Target, a DUF1858 domain-containing protein from Bacillota: MMKIIQLNNSLYDICQKHPEVISIMSELGFTHINKPGLLQTAGKVMTIEKGCKMRGIPFDMVAKTFEQHGFTLMED

Starting antibody Fv, numbered sequentially along each chain: VH: EVQLQESGAELMKPGASVKISCKATGYTFTDYFMEWIKQRPGHSLEWIGEIDPEFGIKYYNEKVKGKVTFTADASSNTAYMQLSSLTSEDSAVYYCARGGFIFAYWGQGTTLTVSS VL: DIELTQSPATLSVTPGDSVSLSCRASQSASQFLHWYQQKSHESPRLLIKYISMSMSGIPSRFSGSGSGTDFTLSINSVETEDFGVYFCQQSLDQPFTFGGGTKLDIK

Computed backbone of the complex, before any changes:
């Protein structure tokens, strides 16, 4: 069963609904997501897409990783 | 065309401070991390850290804790790295690079010489 | 920290030789392993990102392979313009780290 993540949602909102996304983001090199308070501050204005752009990670690599964990990334 | 232009070479005495600038053109400055990398003569590259110029979030290599401060000025598309309490071990070429997880665009390097 | 060990430190070859440069990580770097070329008195140049993805404009004689902890940069039929130092770099975990480099030298 594939769960849907809407890409226009903040990283904070996504992780609140699907806590396992925290570990997926760490697998993609976003290890700072585990710092206390960071998700509750920067995460409220960050999106998966923006984070990937800022880090220069190919989006298809990100989408594949999420797919391997049972998530489909969707644009509104 | 993406370009990163660093400030000119610096000759400094031990104990002084220096501020190196990196002016970015050809892309939206606030969309990417700016990285700073040190290279001593005949040595490998050492990642110093990075700054997110949009949110001001900074990550430093623990090896440079207390030595280095990053700032960024979005109005001038310029990132800065300040080194304090200079010693001869700070003599190196310092690069800025447009970052993230890969460093596709680099400044020309700023040579810092610290000598008594 | 993820340490990267490159071997050999120096590789002396004749133009036309094919070579392989090794990079070994102290723990898995996953897909976050990249290769740079640096010529004398120049800034590094990104050649290969994410193990095997060539940057635009990089000659096809350069290729990357590997996985996990063992990575290879291959240069088929070395040209005189290829001499310089090659670095691997990981970006899975901070601090980001570089290997010690392999100097590709003319024999």
């Amino acid at each position: 069963m594939m769960k849907i993540i809407q890409l226009n949602n903040s990283l904070y909102d996504i992780c609140q609904k699907h806590p396992e996304v925290i570990s997926i983001m760490s697998e993609l090199g976003f290890t700072h997501i585990n710092k206390p308070g960071l998700l509750q501050t920067a995460g409220k204005v960050m999106t998966i897409e923006k984070g990937c752009k800022m880090r220069g990670i190919p989006f298809d690599m990100v989408a594949k990783t999420f797919e391997q964990h049972g998530f489909t990334l969707m644009e509104d | 065309e993406v370009q990163l232009q660093e400030s000119g070479a610096e000759l400094m005495k031990p104990g002084a401070s220096v501020k190196i600038s990196c002016k970015a053109t050809g892309y939206t400055f606030t969309d990417y991390f700016m990285e700073w990398i040190k290279q001593r003569p005949g040595h490998s590259l050492e990642w110093i850290g990075e700054i997110d110029p949009e949110f001001g979030i900074k990550y430093y290599n623990e090896k440079v804790k207390g030595k280095v401060t990053f700032t960024a000025d979005a109005s001038s598309n310029t990132a800065y790295m300040q080194l304090s309490s200079l010693t001869s071990e700070d003599s190196a070429v310092y690069y800025c690079a447009r970052g993230g997880f890969i460093f596709a665009y680099w400044g020309q390097g700023t040579t810092l010489t610290v000598s008594s | 920290d993820i340490e990267l060990t490159q071997s050999p430190a120096t590789l002396s070859v004749t133009p036309g030789d094919s070579v392989s440069l090794s990079c070994r990580a102290s723990q898995s770097a996953s897909q976050f392993l990249h290769w740079y070329q640096q010529k004398s008195h120049e800034s590094p140049r990104l050649l290969i990102k994410y193990i095997s993805m060539s940057m635009s404009g990089i000659p096809s004689r350069f290729s990357g392979s590997g996985s996990g902890t063992d990575f290879t940069l291959s240069i088929n039929s070395v040209e005189t313009e290829d001499f310089g130092v090659y670095f691997c770099q990981q970006s899975l975990d901070q601090p980001f780290t570089f290997g010690g480099g392999t100097k590709l030298d003319i024999k």

The site spans helices and loops of the target from Glu27 to Met61, mixing nonpolar side chains with basic ones such as Lys50, Lys53 and Arg55. All structures and effects on binding described here are computed, not measured in the laboratory. The starting design has no reliable placement on the target.

The first candidate, light-chain Ala29Val in CDR-L1, has lower predicted affinity than the start. Valine adds branched bulk, but neither version docks convincingly, so no contact accounts for the loss.

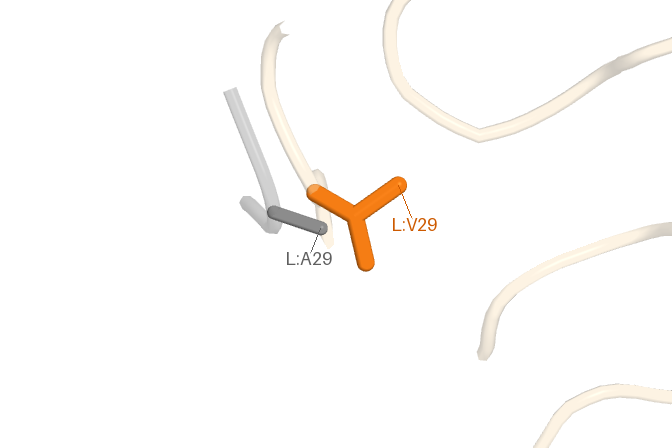
Light-chain Ala29Val, with the old side chain gray and the new one orange; target residues are blue in the close-ups, though none is near enough to appear here. Dashes in these pictures mark polar contacts in a single prediction; a bond that most other predictions lack is treated as absent in the text.

Heavy-chain Gly100Asp, in CDR-H3, lowers predicted affinity. It puts a charge where there was no side chain, and the placement stays uncertain.

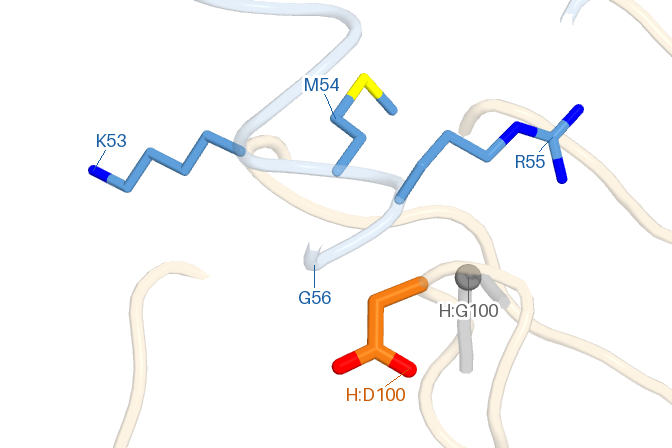
Heavy-chain Gly100Asp with target Lys53, Met54, Arg55 and Gly56.

With heavy-chain Gly100Tyr, predicted affinity is also lower than at the start, again without a dependable binding mode. Since both an acid and an aromatic ring lose, the loop may need glycine's flexibility or small size.

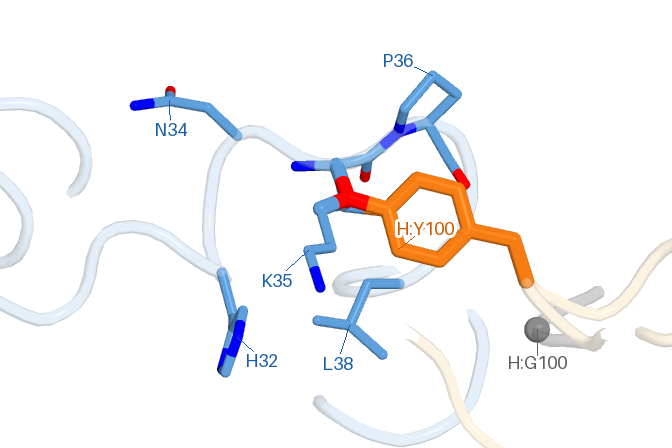
Heavy-chain Gly100Tyr, with the old binder laid onto the new pose, beside target His32, Lys35 and Leu38.

Heavy-chain Phe101Ile + light-chain Phe32Ile gives lower predicted affinity. Aromatic rings in CDR-H3 and CDR-L1 become smaller, branched side chains. The complex remains poorly defined, and neither edit can be singled out.

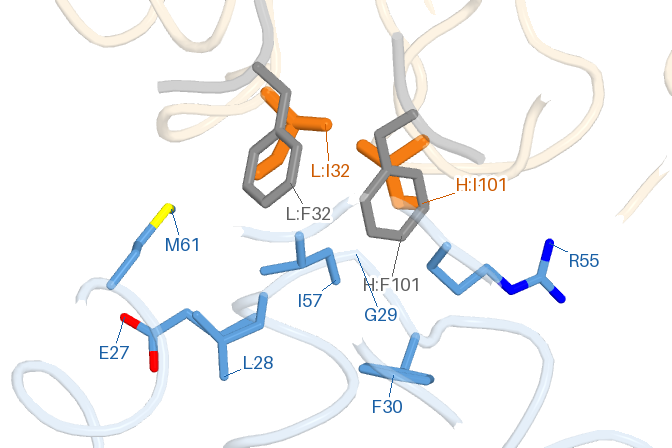
Heavy-chain Phe101Ile + light-chain Phe32Ile with target Leu28, Phe30, Arg55 and Ile57.

For heavy-chain Glu54Leu, in CDR-H2, predicted affinity is much higher, and this becomes the best design so far. The Fv now takes a defined position, with the leucine just grazing target Lys50. So slight a contact does not explain the gain. Losing the glutamate may matter more, perhaps because its charge is costly to bury, even near a lysine.

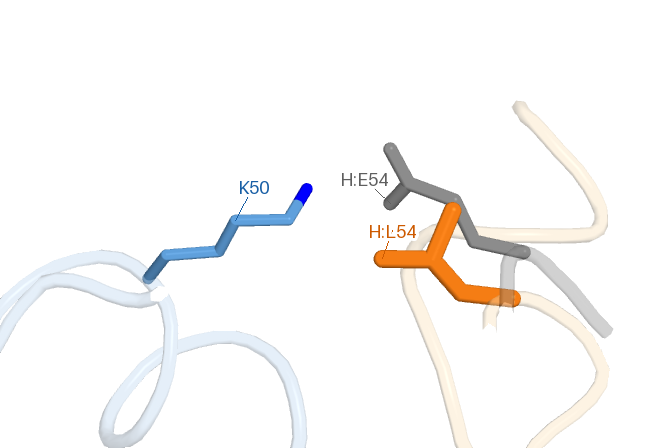
Heavy-chain Glu54Leu with target Lys50.

Light-chain Gln94Asp, in CDR-L3, leaves predicted affinity about the same and is not kept. Both side chains lie against target His32 and hydrogen-bond to it, suggesting that either an amide or a carboxylate can partner the histidine.

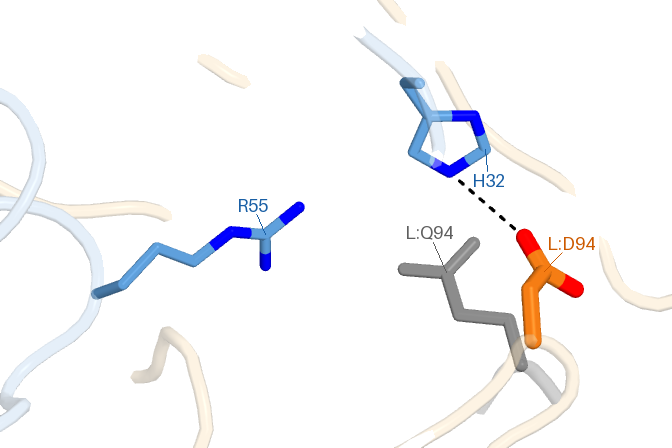
Light-chain Gln94Asp with target His32 and Arg55.

Predicted affinity is much lower with heavy-chain Phe33Asp + light-chain Met53Phe. In CDR-H1, Phe33 rests against target Met54 and Arg55, whereas aspartate makes no persistent contact. In CDR-L2, Met53 reaches target Pro58 and Met61, and phenylalanine retains only Pro58. Heavy-chain Asp31 also loses its salt bridge to target Lys53, and heavy-chain Tyr32 moves from that lysine to target Met54. New contacts from heavy-chain Ile102 to target Arg55 and light-chain Phe32 to target Gly29 apparently do not compensate. This candidate cannot separate the two edits.

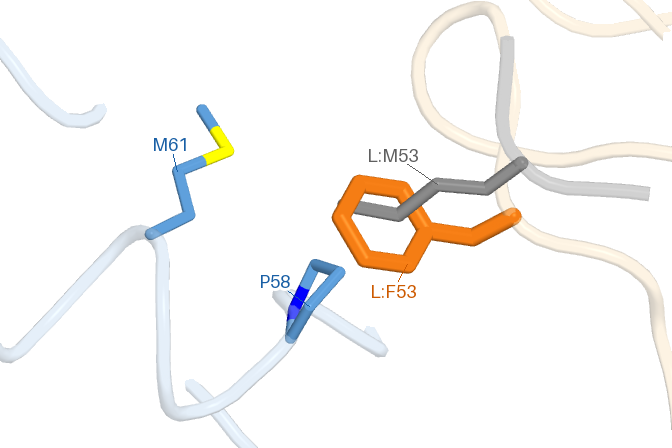
Light-chain Met53Phe with target Pro58 and Met61.

Heavy-chain Phe33Glu alone gives much lower predicted affinity. Glutamate forms a salt bridge with target Arg55, and light-chain Lys49 and Tyr50 gain hydrogen bonds to the target backbone. However, the ring's packing against target Met54 and Arg55 is gone, and heavy-chain Asp31 and Tyr32 again leave target Lys53. Covering the methionine and the arginine's long side chain seems more valuable here than pairing with the charge, which may also bear on the preceding aspartate.

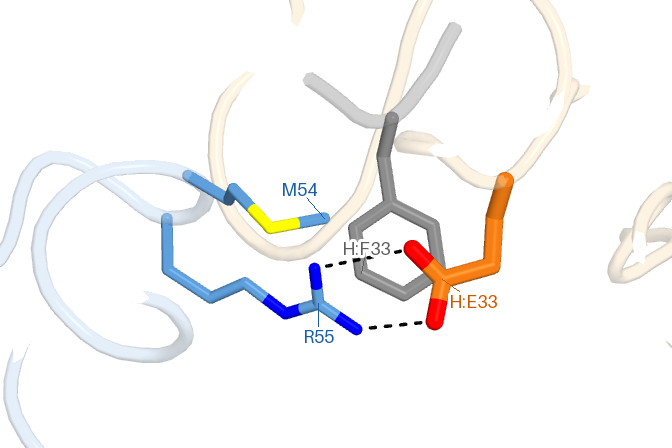
Heavy-chain Phe33Glu with target Met54 and Arg55.

Heavy-chain Asp52Asn, in CDR-H2, raises predicted affinity and is carried forward with Glu54Leu. Either residue only brushes target Met54, so the contacts offer no explanation. Asparagine keeps the shape but drops the charge, which plausibly makes it cheaper to shield from water beside a methionine.

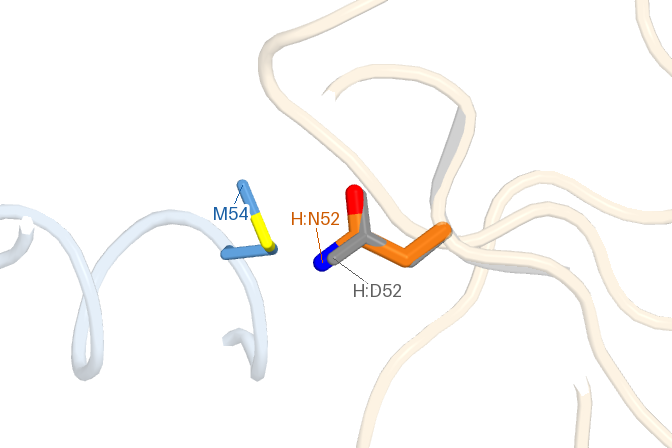
Heavy-chain Asp52Asn with target Met54.

With heavy-chain Tyr32Asp, in CDR-H1, predicted affinity falls sharply. The tyrosine lies along target Lys53, and with aspartate the Fv no longer docks reliably. An acid might seem a natural partner for lysine, but a ring against its hydrocarbon stem appears to serve better.

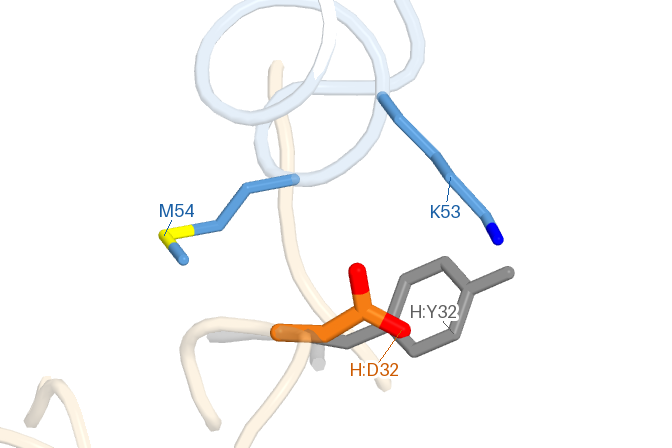
Heavy-chain Tyr32Asp with target Lys53 and Met54.

Light-chain Tyr50Trp, in CDR-L2, makes little difference to predicted affinity, and tyrosine stays. Tyrosine covers target Gly56, Ile57, Pro58 and Met61 and hydrogen-bonds to the Gly56 backbone. Tryptophan loses Gly56 but keeps the rest, while light-chain Met53 parts from target Pro58. The larger ring may offset these losses, and the hydrogen bond seems dispensable.

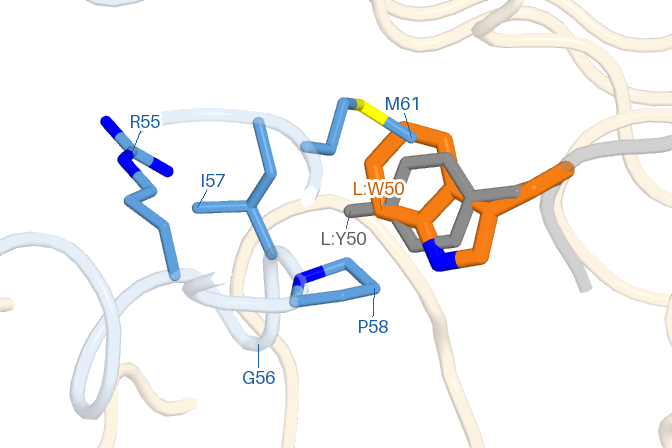
Light-chain Tyr50Trp with target Arg55, Gly56, Ile57, Pro58 and Met61.

Heavy-chain Phe33Trp + light-chain Phe32His has higher predicted affinity and becomes the best design so far. Tryptophan keeps the packing against target Met54 and Arg55 with a broader ring, consistent with a preference for aromatic surface over an acid. Histidine gives up phenylalanine's nonpolar contacts with target Leu28 and Ile57 for a hydrogen bond to the Leu28 backbone. Heavy-chain Asp31 loses its packing against target Lys53 but keeps the salt bridge. Either edit, or both, could supply the gain.

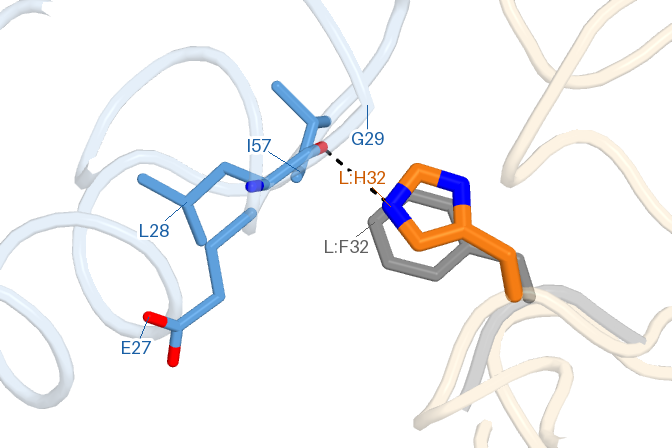
Light-chain Phe32His with target Glu27, Leu28, Gly29 and Ile57.

A large drop in predicted affinity follows heavy-chain Gly99Leu, in CDR-H3. Glycine sits at the edge of target Met54 and Arg55, and leucine only skims those residues and Gly56. Heavy-chain Tyr32 gains contact with target Met54, while light-chain Tyr50 stops packing against target Gly56. The added bulk may disturb the loop or its neighbours without finding a pocket to fill.

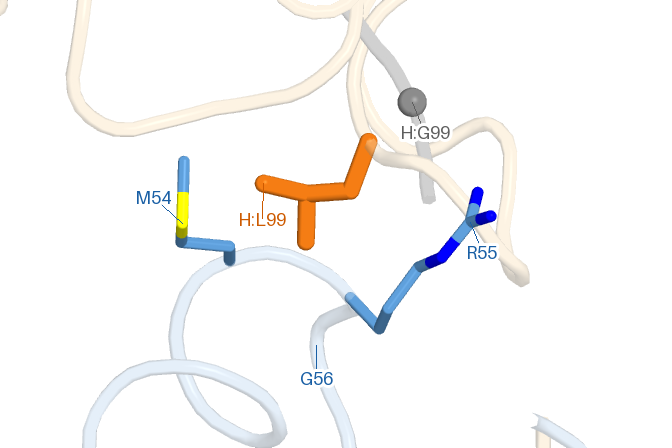
Heavy-chain Gly99Leu with target Met54, Arg55 and Gly56.

Light-chain Tyr50Ser gives much lower predicted affinity. Of the stretch that tyrosine covers, serine keeps only a faint contact with target Met61. The hydrogen bond from light-chain His32 shifts from the backbone of target Leu28 to that of Glu27, and heavy-chain Tyr32 and Gly100 gain contacts with target Met54. Since tryptophan is tolerated and serine is not, the ring probably matters more than the hydroxyl.

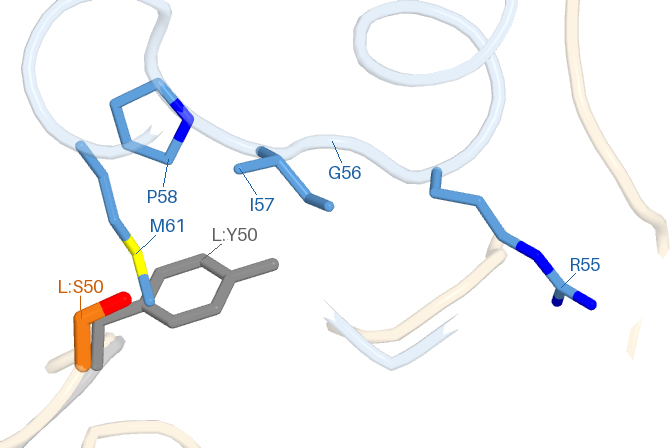
Light-chain Tyr50Ser with target Gly56, Ile57, Pro58 and Met61.

Predicted affinity is essentially unchanged by heavy-chain Leu54Thr, so leucine is retained. In the best design so far it nestles against target Met54, which threonine scarcely reaches. That packing thus appears to add little, supporting the idea that Glu54Leu helps mainly by removing the glutamate.

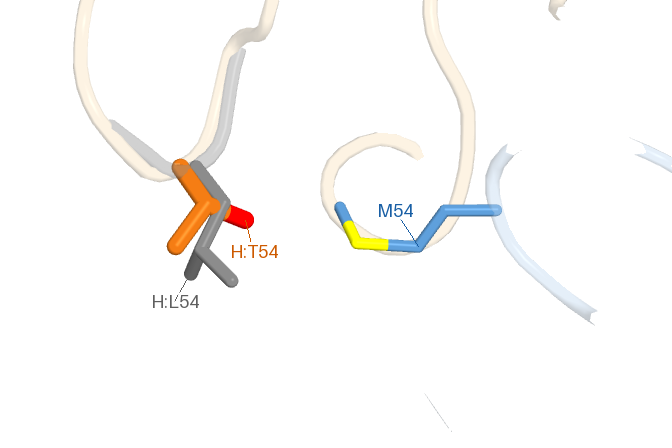
Heavy-chain Leu54Thr with target Met54.

For heavy-chain Tyr32Trp + light-chain Tyr50Leu, predicted affinity is much lower. Tryptophan trades tyrosine's close fit against target Lys53 for glancing contacts with Lys53, Met54 and Gly56, and heavy-chain Asp31 loses its salt bridge to that lysine. Leucine keeps target Pro58 and Met61 but loses Ile57 and Gly56, including the hydrogen bond. Light-chain Asp93 gains a hydrogen bond to target Thr31. Both edited positions lose packing, so the drop cannot be assigned to either alone.

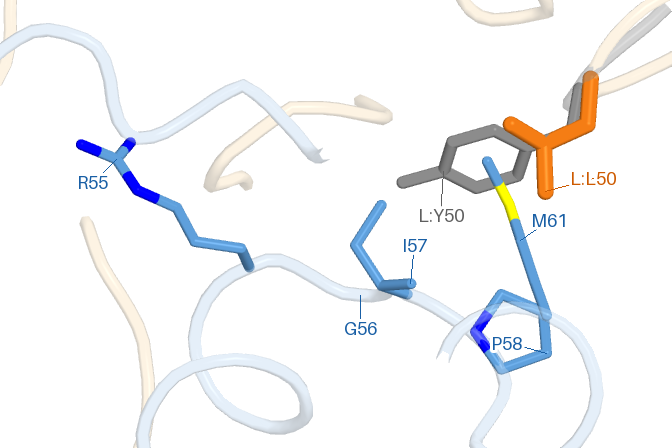
Light-chain Tyr50Leu with target Gly56, Ile57, Pro58 and Met61.

The best design overall carries heavy-chain Phe33Trp + Asp52Asn + Glu54Leu and light-chain Phe32His. Its predicted affinity is much higher than that of the start, and its modelled interface is well defined.

Final sequence: VH: EVQLQESGAELMKPGASVKISCKATGYTFTDYWMEWIKQRPGHSLEWIGEINPLFGIKYYNEKVKGKVTFTADASSNTAYMQLSSLTSEDSAVYYCARGGFIFAYWGQGTTLTVSS VL: DIELTQSPATLSVTPGDSVSLSCRASQSASQHLHWYQQKSHESPRLLIKYISMSMSGIPSRFSGSGSGTDFTLSINSVETEDFGVYFCQQSLDQPFTFGGGTKLDIK

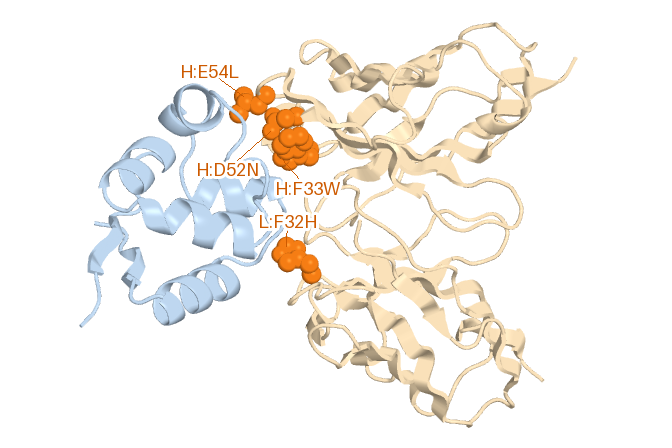
The whole final complex, with the target pale blue, the binder pale orange and the side chains that differ from the start as orange spheres.

The predictions favor a binder that lays aromatic rings along the target from Lys53 to Met61. The best-supported are heavy-chain Tyr32 against target Lys53, tryptophan or phenylalanine at heavy-chain 33 against target Met54 and Arg55, and tyrosine or tryptophan at light-chain 50 over target Ile57, Pro58 and Met61. Heavy-chain Phe101, never edited alone, contacts target Gly29, Phe30, Arg55 and Ile57 and forms a backbone hydrogen bond with Arg55. Heavy-chain Phe55, also untested in isolation, covers target Ala42, Val45 and Met46.

Polar contacts accompany these rings in the model. Heavy-chain Asp31 pairs with target Lys50 and Lys53, and heavy-chain Glu50 with target Arg55. Light-chain His32 bonds to the backbone of target Leu28, and glutamine or aspartate at light-chain 94 suits target His32.

The predictions also favor uncharged residues at heavy-chain 52 and 54, and glycine at heavy-chain 99 and 100, though the evidence at 100 comes from uncertain structures. They disfavor a small side chain at light-chain 50 and an acid in place of the ring at heavy-chain 32 or 33, even though the target residues opposite those heavy-chain rings include a lysine and an arginine.